The target is the cobalamin biosynthesis protein CbiX from Desulfovibrionales.

Target sequence: MKKTGMIVLGHGSRRREAARQFEEMVRRVAGSLPQVVVVPAFFSLGQPDLPTQVQILESHGCGRIVIMPYFLYNGVHIEKDIPALLAELERRYPHLDFVLQPTLENDPAMERLVLERLQDAITL

Starting nanobody, numbered sequentially along the chain: EVQLVESGGGVVQPGRSLRLSCAASGFTFSISDMHWVRQAPGKGLEWIGYISPGGNPQYNPSLKSLVTISRDDSTNTLYLQMNSLRAEDTAIYYCAKSDIFVAGPAGIEFLAYWGKGTLVTVSS

Predicted starting complex, target first:
């Protein structure tokens, strides 16, 4: 079985605090997956970017790379930009298996969280 | 040049406590994830834990009740406090860092910079 590496891909932010909060969230998630490497990447605003993290995981023996896009909507990035970048990465790394997870769009867990927050505000 | 120098090892009786130090230089310590790893005689590397720049540690679940990792950014020093030491805690203890974000025990292979280690022997 090929060794799996995982990338949580965020849009990024010019604000360092937002980038730090994203990285801390990825650290917490990685702590719950002790048998695999989980790293953050930034698509638009920040470093490291997706190609950088793919190169690093590949150079350390990963043959399967799972990408989790941390996006609320399937906008231009999900529909065009990320697939185009993946196609380039697949050509550059023909020996890697890439798995692109769905975004957070229309996820029941996200809908439950929104409902919970609105319900809490009714009692305030 | 990145330098990591461990100290505080030695011979200690079972049941006692020991605090190890790691003096760091040649990089910006305050923004780095810092790790402790150990290797018992004839065994592989065992990740103990790390501490983030914000001072938030994560531990190997099998060791979490025995160790505390802390850092002092004013002196560029990483610490490992070990309590209730047992014979199986005999090992060479290393501090380590990576150039990239690395979280959790699966990231041990991405640690690029290592100290020479300090030997801890737990013996009657």
């Amino acid at each position: 079985m090929k060794k799996t590496g995982m990338i949580v891909l965020g849009h990024g932010s010019r604000r360092r605090e937002a980038a730090r909060q994203f990285e801390e969230m990825v650290r917490r998630v990685a702590g719950s997956l002790p048998q695999v490497v989980v790293v953050p990447a930034f698509f638009s605003l920040g470093q490291p970017d997706l190609p950088t993290q793919v190169q690093i995981l590949e150079s350390h023996g990963c043959g399967r790379i799972v990408i989790m896009p941390y996006f609320l909507y399937n906008g231009v990035h999900i529909e065009k930009d990320i697939p185009a970048l993946l196609a380039e990465l697949e050509r550059r790394y023909p020996h890697l298996d890439f798995v692109l997870q769905p975004t957070l769009e229309n996820d029941p867990a996200m809908e439950r969280l929104v409902l919970e927050r609105l319900q809490d505000a009714i009692t305030l | 040049e990145v330098q990591l120098v461990e100290s505080g090892g030695g011979v200690v009786q079972p049941g006692r406590s020991l605090r190890l130090s790691c003096a760091a230089s040649g990089f910006t310590f305050s923004i780095s994830d810092m790790h402790w790893v150990r290797q018992a005689p004839g065994k592989g590397l065992e990740w103990i834990g790390y501490i983030s720049p914000g001072g938030n540690p994560q531990y190997n679940p099998s060791l979490k009740s025995l160790v505390t990792i802390s850092r002092d950014d004013s002196t560029n020093t990483l610490y490992l406090q070990m309590n209730s030491l047992r014979a199986e805690d005999t090992a060479i203890y290393y501090c380590a860092k990576s150039d990239i974000f690395v979280a959790g025990p699966a990231g041990i292979e991405f640690l690029a910079y290592w100290g020479k280690g300090t030997l801890v022997t737990v013996s009657s």

All structures and outcomes here are computed predictions; no binding was measured.

## Candidate 1: I100F/F101M

In the binder's CDR3, Ile100 touches target Ile56, while Phe101 lies against target Val26, Arg27, Val39 and Pro40. One would expect I100F/F101M to bind more tightly than the start, and it becomes the current lead. Phe100 spans target Val39, Ile56 and His60, while Met101 keeps Arg27 and Pro40. A ring at 100 may cover this largely hydrophobic patch better, though neither mutation is tested alone.

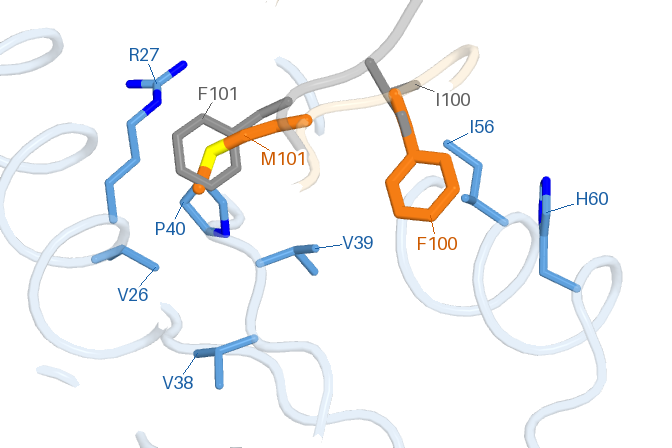
I100F/F101M near target Arg27, Val39, Pro40, Ile56 and His60, with old side chains gray, new ones orange and target residues blue. In every panel, a dashed line is a polar contact in that particular model; a bond that most other predictions lack is treated as absent in the text.

## Candidate 2: P53W/F110D

Binder Pro53 in CDR2 touches target Arg27; Phe110 in CDR3 meets target Val37 and His60. P53W/F110D is expected to weaken binding greatly, so the lead stands. No reliable binding arrangement emerges. Charge against a valine could be costly, as could tryptophan's bulk.

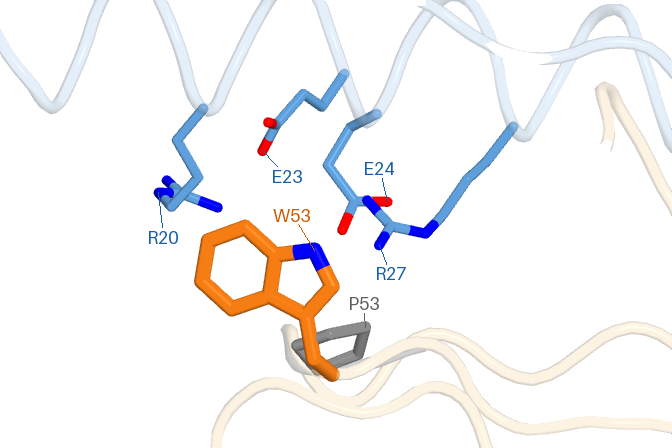
P53W overlaid on the lead's pose, near target Glu23, Glu24 and Arg27.

## Candidate 3: F100W

This mutation enlarges the binder ring that contacts target Val39, Ile56 and His60. F100W is flagged for a predicted affinity loss, and Phe100 stays. The variant's placement is uncertain; the indole may be too large for this patch.

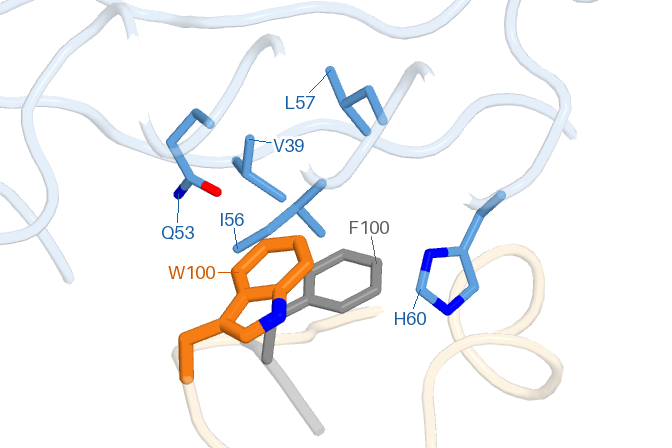
F100W beside target Val39, Ile56 and His60.

## Candidate 4: A106G

Binder Ala106 in CDR3 touches target Val36 and shares a backbone hydrogen bond with target Pro34. For mutant A106G, predicted binding is diminished, so alanine stays. The complex is poorly defined. Glycine removes a methyl group and may loosen the backbone facing this target loop.

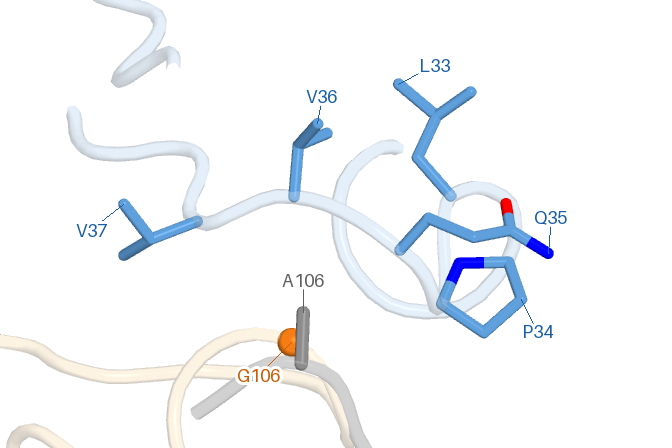
A106G beside target Pro34, Gln35 and Val36.

## Candidate 5: A103S

Binder Ala103 in CDR3 rests against target Arg27. One would expect A103S to bind more weakly than the current lead, and it is set aside. Serine still touches Arg27, so the contacts do not explain the loss.

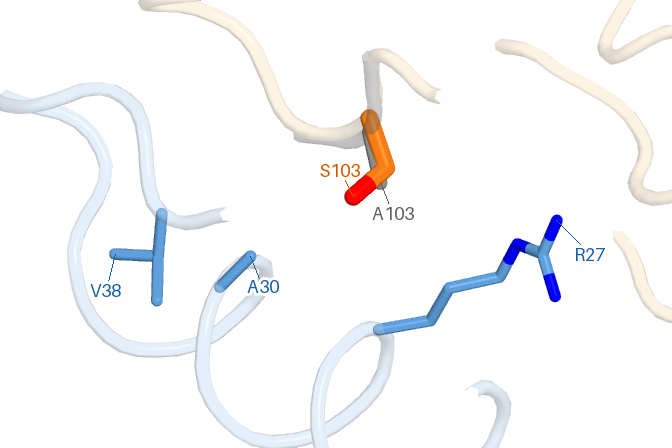
A103S near target Arg27, Ala30 and Val38.

## Candidate 6: Y50L/P105L

Binder Tyr50 in CDR2 grazes target Arg27, and Pro105 in CDR3 sits against target Pro34. Y50L/P105L is expected to weaken binding sharply and is dropped. Its contacts cannot be assigned reliably. Losing proline's rigidity may unsettle CDR3, but Leu50 could also contribute.

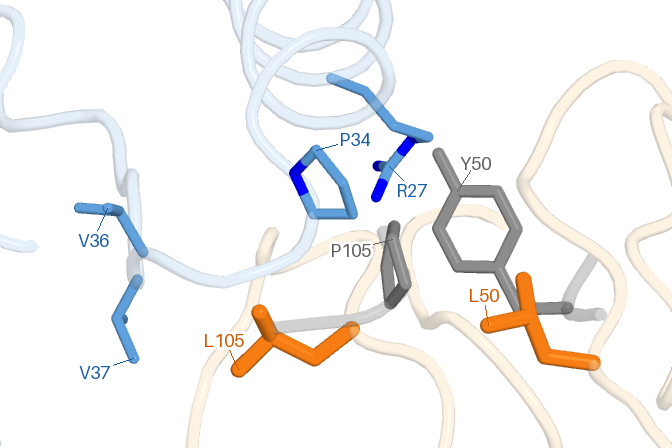
Y50L/P105L with target Arg27, Pro34, Val36 and Val37.

## Candidate 7: E109D

Binder Glu109 in CDR3 forms a salt bridge with target Lys3. E109D is flagged for a predicted affinity gain and joins the current lead. Aspartate makes the same bridge, so the contacts leave the gain unexplained. Perhaps the shorter side chain loses less freedom on pairing.

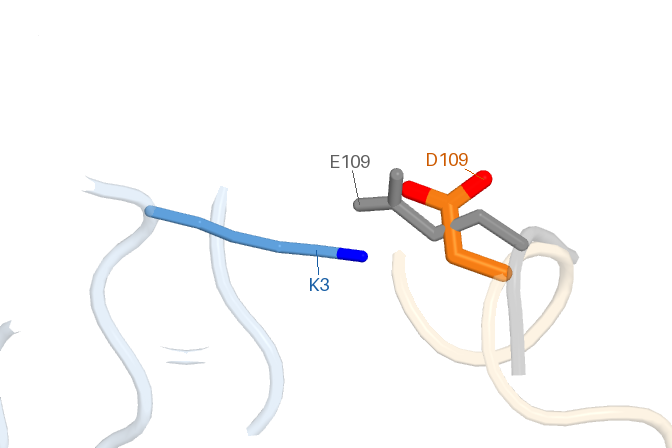
E109D beside target Lys3.

## Candidate 8: Y50N/A112D

Binder Tyr50 now leans on target Arg27, while Ala112 in CDR3 has no consistent target partner. For mutant Y50N/A112D, predicted binding is greatly enhanced, and both mutations carry forward. Asn50 makes no lasting contact, but Asp112 touches and hydrogen-bonds to target His60. That added polar interaction is a plausible cause, although the pair shares the credit.

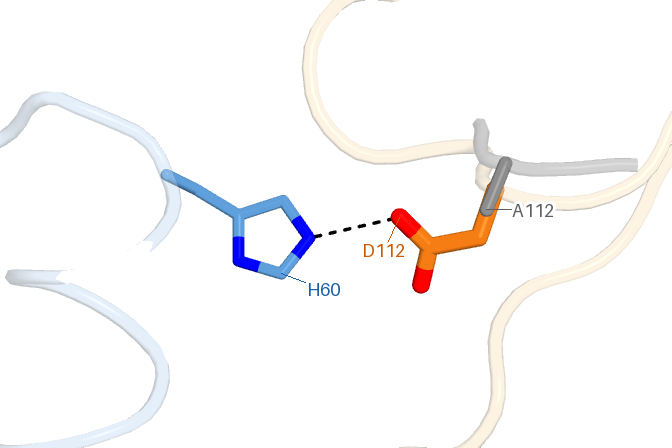
A112D beside target His60.

## Candidate 9: D33R/M101Y

Binder Asp33 in CDR1 forms a salt bridge with target Arg27; binder Met101 touches target Val26, Arg27 and Pro40. One would expect D33R/M101Y to bind far more weakly than the current lead, which is kept. No dependable complex results. Arg33 probably turns attraction into repulsion, and tyrosine may fit poorly too.

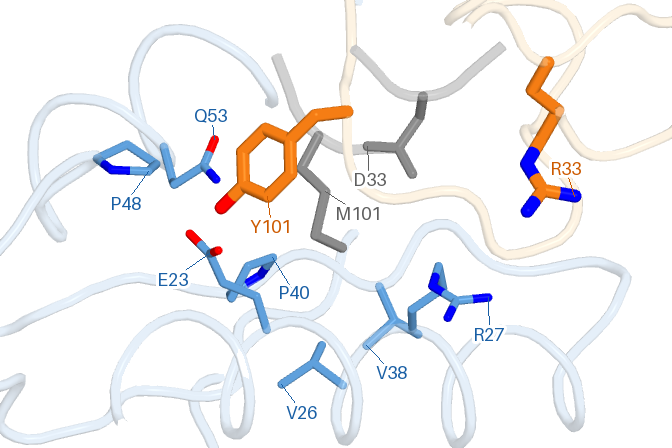
D33R/M101Y near target Glu23, Val26, Arg27 and Pro40.

## Candidate 10: A106M/F110S

Binder Ala106 contacts target Val36, and binder Phe110 nestles among target Lys3, Val37, His60 and Cys62. A106M/F110S is expected to weaken binding severely and is discarded. The binder's position becomes unclear. Serine likely forfeits the ring's broad packing, while methionine may crowd the target loop.

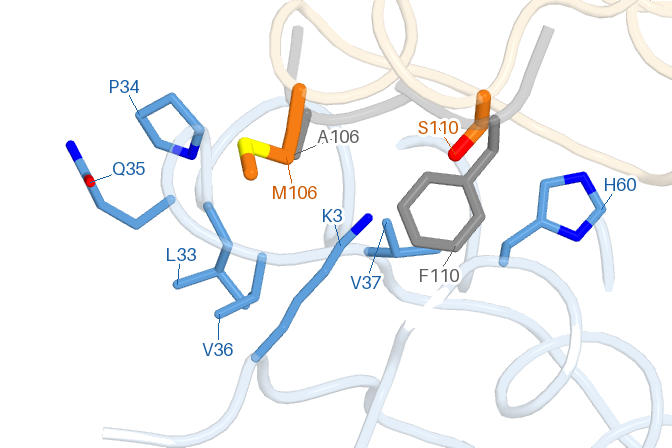
A106M/F110S near target Lys3, Val36, Val37 and His60.

## Candidate 11: F100L/D112N

Binder Phe100 covers target Val39, Ile56 and His60, and binder Asp112 hydrogen-bonds to that histidine. F100L/D112N is flagged for a large predicted affinity loss, leaving the lead unchanged. Leu100 reaches only Ile56, and Asn112 touches His60 without the hydrogen bond. Elsewhere, binder Val102 gains contact with target Val37, while binder Pro105 loses target Gly31. Both mutations plausibly loosen the hold around His60.

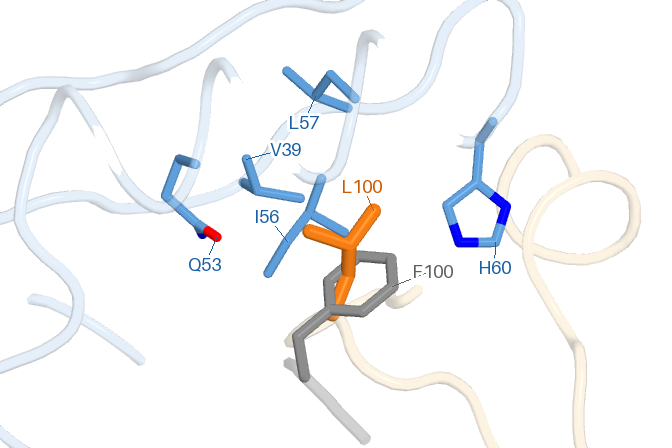
F100L beside target Val39, Ile56 and His60.

## Candidate 12: S52W/V102I

Binder Ser52 in CDR2 hydrogen-bonds to target Glu24 and touches Arg27; Val102 in CDR3 brushes target Val37. For mutant S52W/V102I, predicted binding is greatly diminished, and neither mutation is kept. The modelled geometry is unreliable. Tryptophan removes the hydroxyl and may not fit against the target helix, though Ile102's share is unknown.

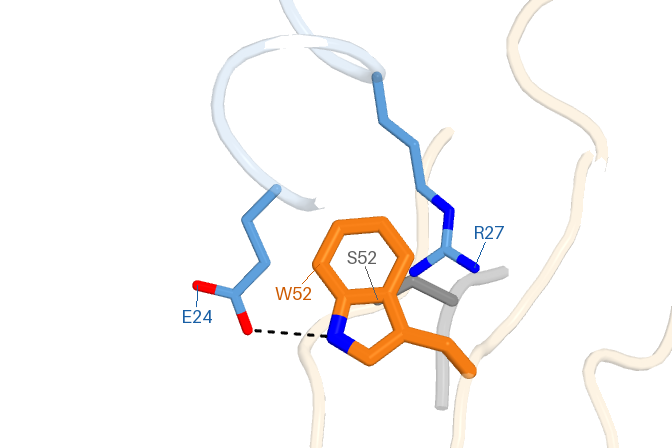
S52W beside target Glu24 and Arg27.

## Candidate 13: P105T/A106W

Binder Pro105 meets target Gly31 and Pro34, and neighboring Ala106 meets target Val36. One would expect P105T/A106W to bind much more weakly, so the current lead holds. No convincing placement is found. This stretch of CDR3 may need to stay compact and rigid to follow the target surface.

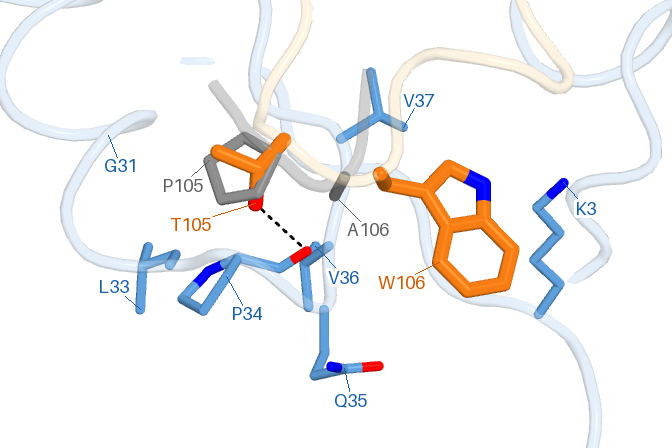
P105T/A106W near target Gly31, Pro34 and Val36.

## Candidate 14: S52T/P53D

Binder Ser52 and Pro53 both touch target Arg27, with the serine also hydrogen-bonded to target Glu24. S52T/P53D is expected to weaken binding substantially and is not retained. The new contacts are uncertain. Threonine's methyl could crowd the helix, or Asp53 could repel Glu24.

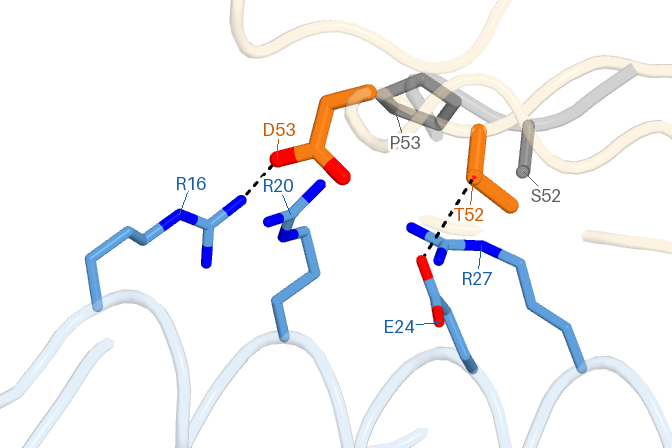
S52T/P53D near target Arg20, Glu24 and Arg27.

## Candidate 15: D33G/P105N

Binder Asp33 pairs with target Arg27, while binder Pro105 rests on target Gly31 and Pro34. D33G/P105N is flagged for a large predicted affinity loss and is left out. The binder cannot be placed with confidence. Removing both a charge pair and a rigid ring probably weakens two separate footholds.

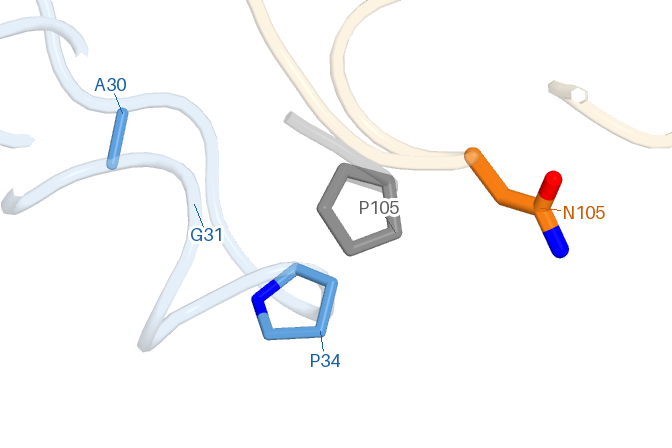
P105N near target Ala30, Gly31 and Pro34.

## Overall lead and target preferences

The best design is candidate 8, carrying Y50N/I100F/F101M/E109D/A112D, and it is predicted to bind far more tightly than the start.

Final sequence: EVQLVESGGGVVQPGRSLRLSCAASGFTFSISDMHWVRQAPGKGLEWIGNISPGGNPQYNPSLKSLVTISRDDSTNTLYLQMNSLRAEDTAIYYCAKSDFMVAGPAGIDFLDYWGKGTLVTVSS

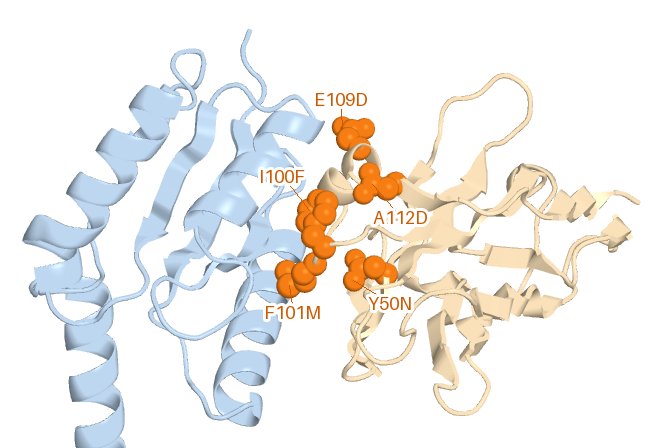
The final complex, with the target pale blue, the binder pale orange and side chains that differ from the start as orange spheres.

Around target Arg27, the predictions favor an acidic binder residue at 33, packing from Pro53, Met101 and Ala103, and Gln58 hydrogen-bonding to the arginine's backbone. The binder's small, polar Ser52 and Asn56 supply hydrogen bonds to target Glu24.

On the target surface spanning Val37, Val39, Ile56 and His60, they favor phenylalanines at binder positions 100 and 110, with Asp112 bonding to the histidine. Compact binder residues Pro105 and Ala106 suit the target's Pro34 to Val36 loop. Aspartate is preferred to glutamate at binder position 109, although its bridge to target Lys3 is not among the final contacts. Binder position 50 need not touch the target.

The predictions argue against Trp100, Ser103 and Gly106 in the binder, each tested alone. With less certainty, because these mutations come in pairs, they also discourage removing the charge at 33 or 112, replacing Pro53 or Pro105, enlarging 52 or 106, and giving up the ring at 100 or 110.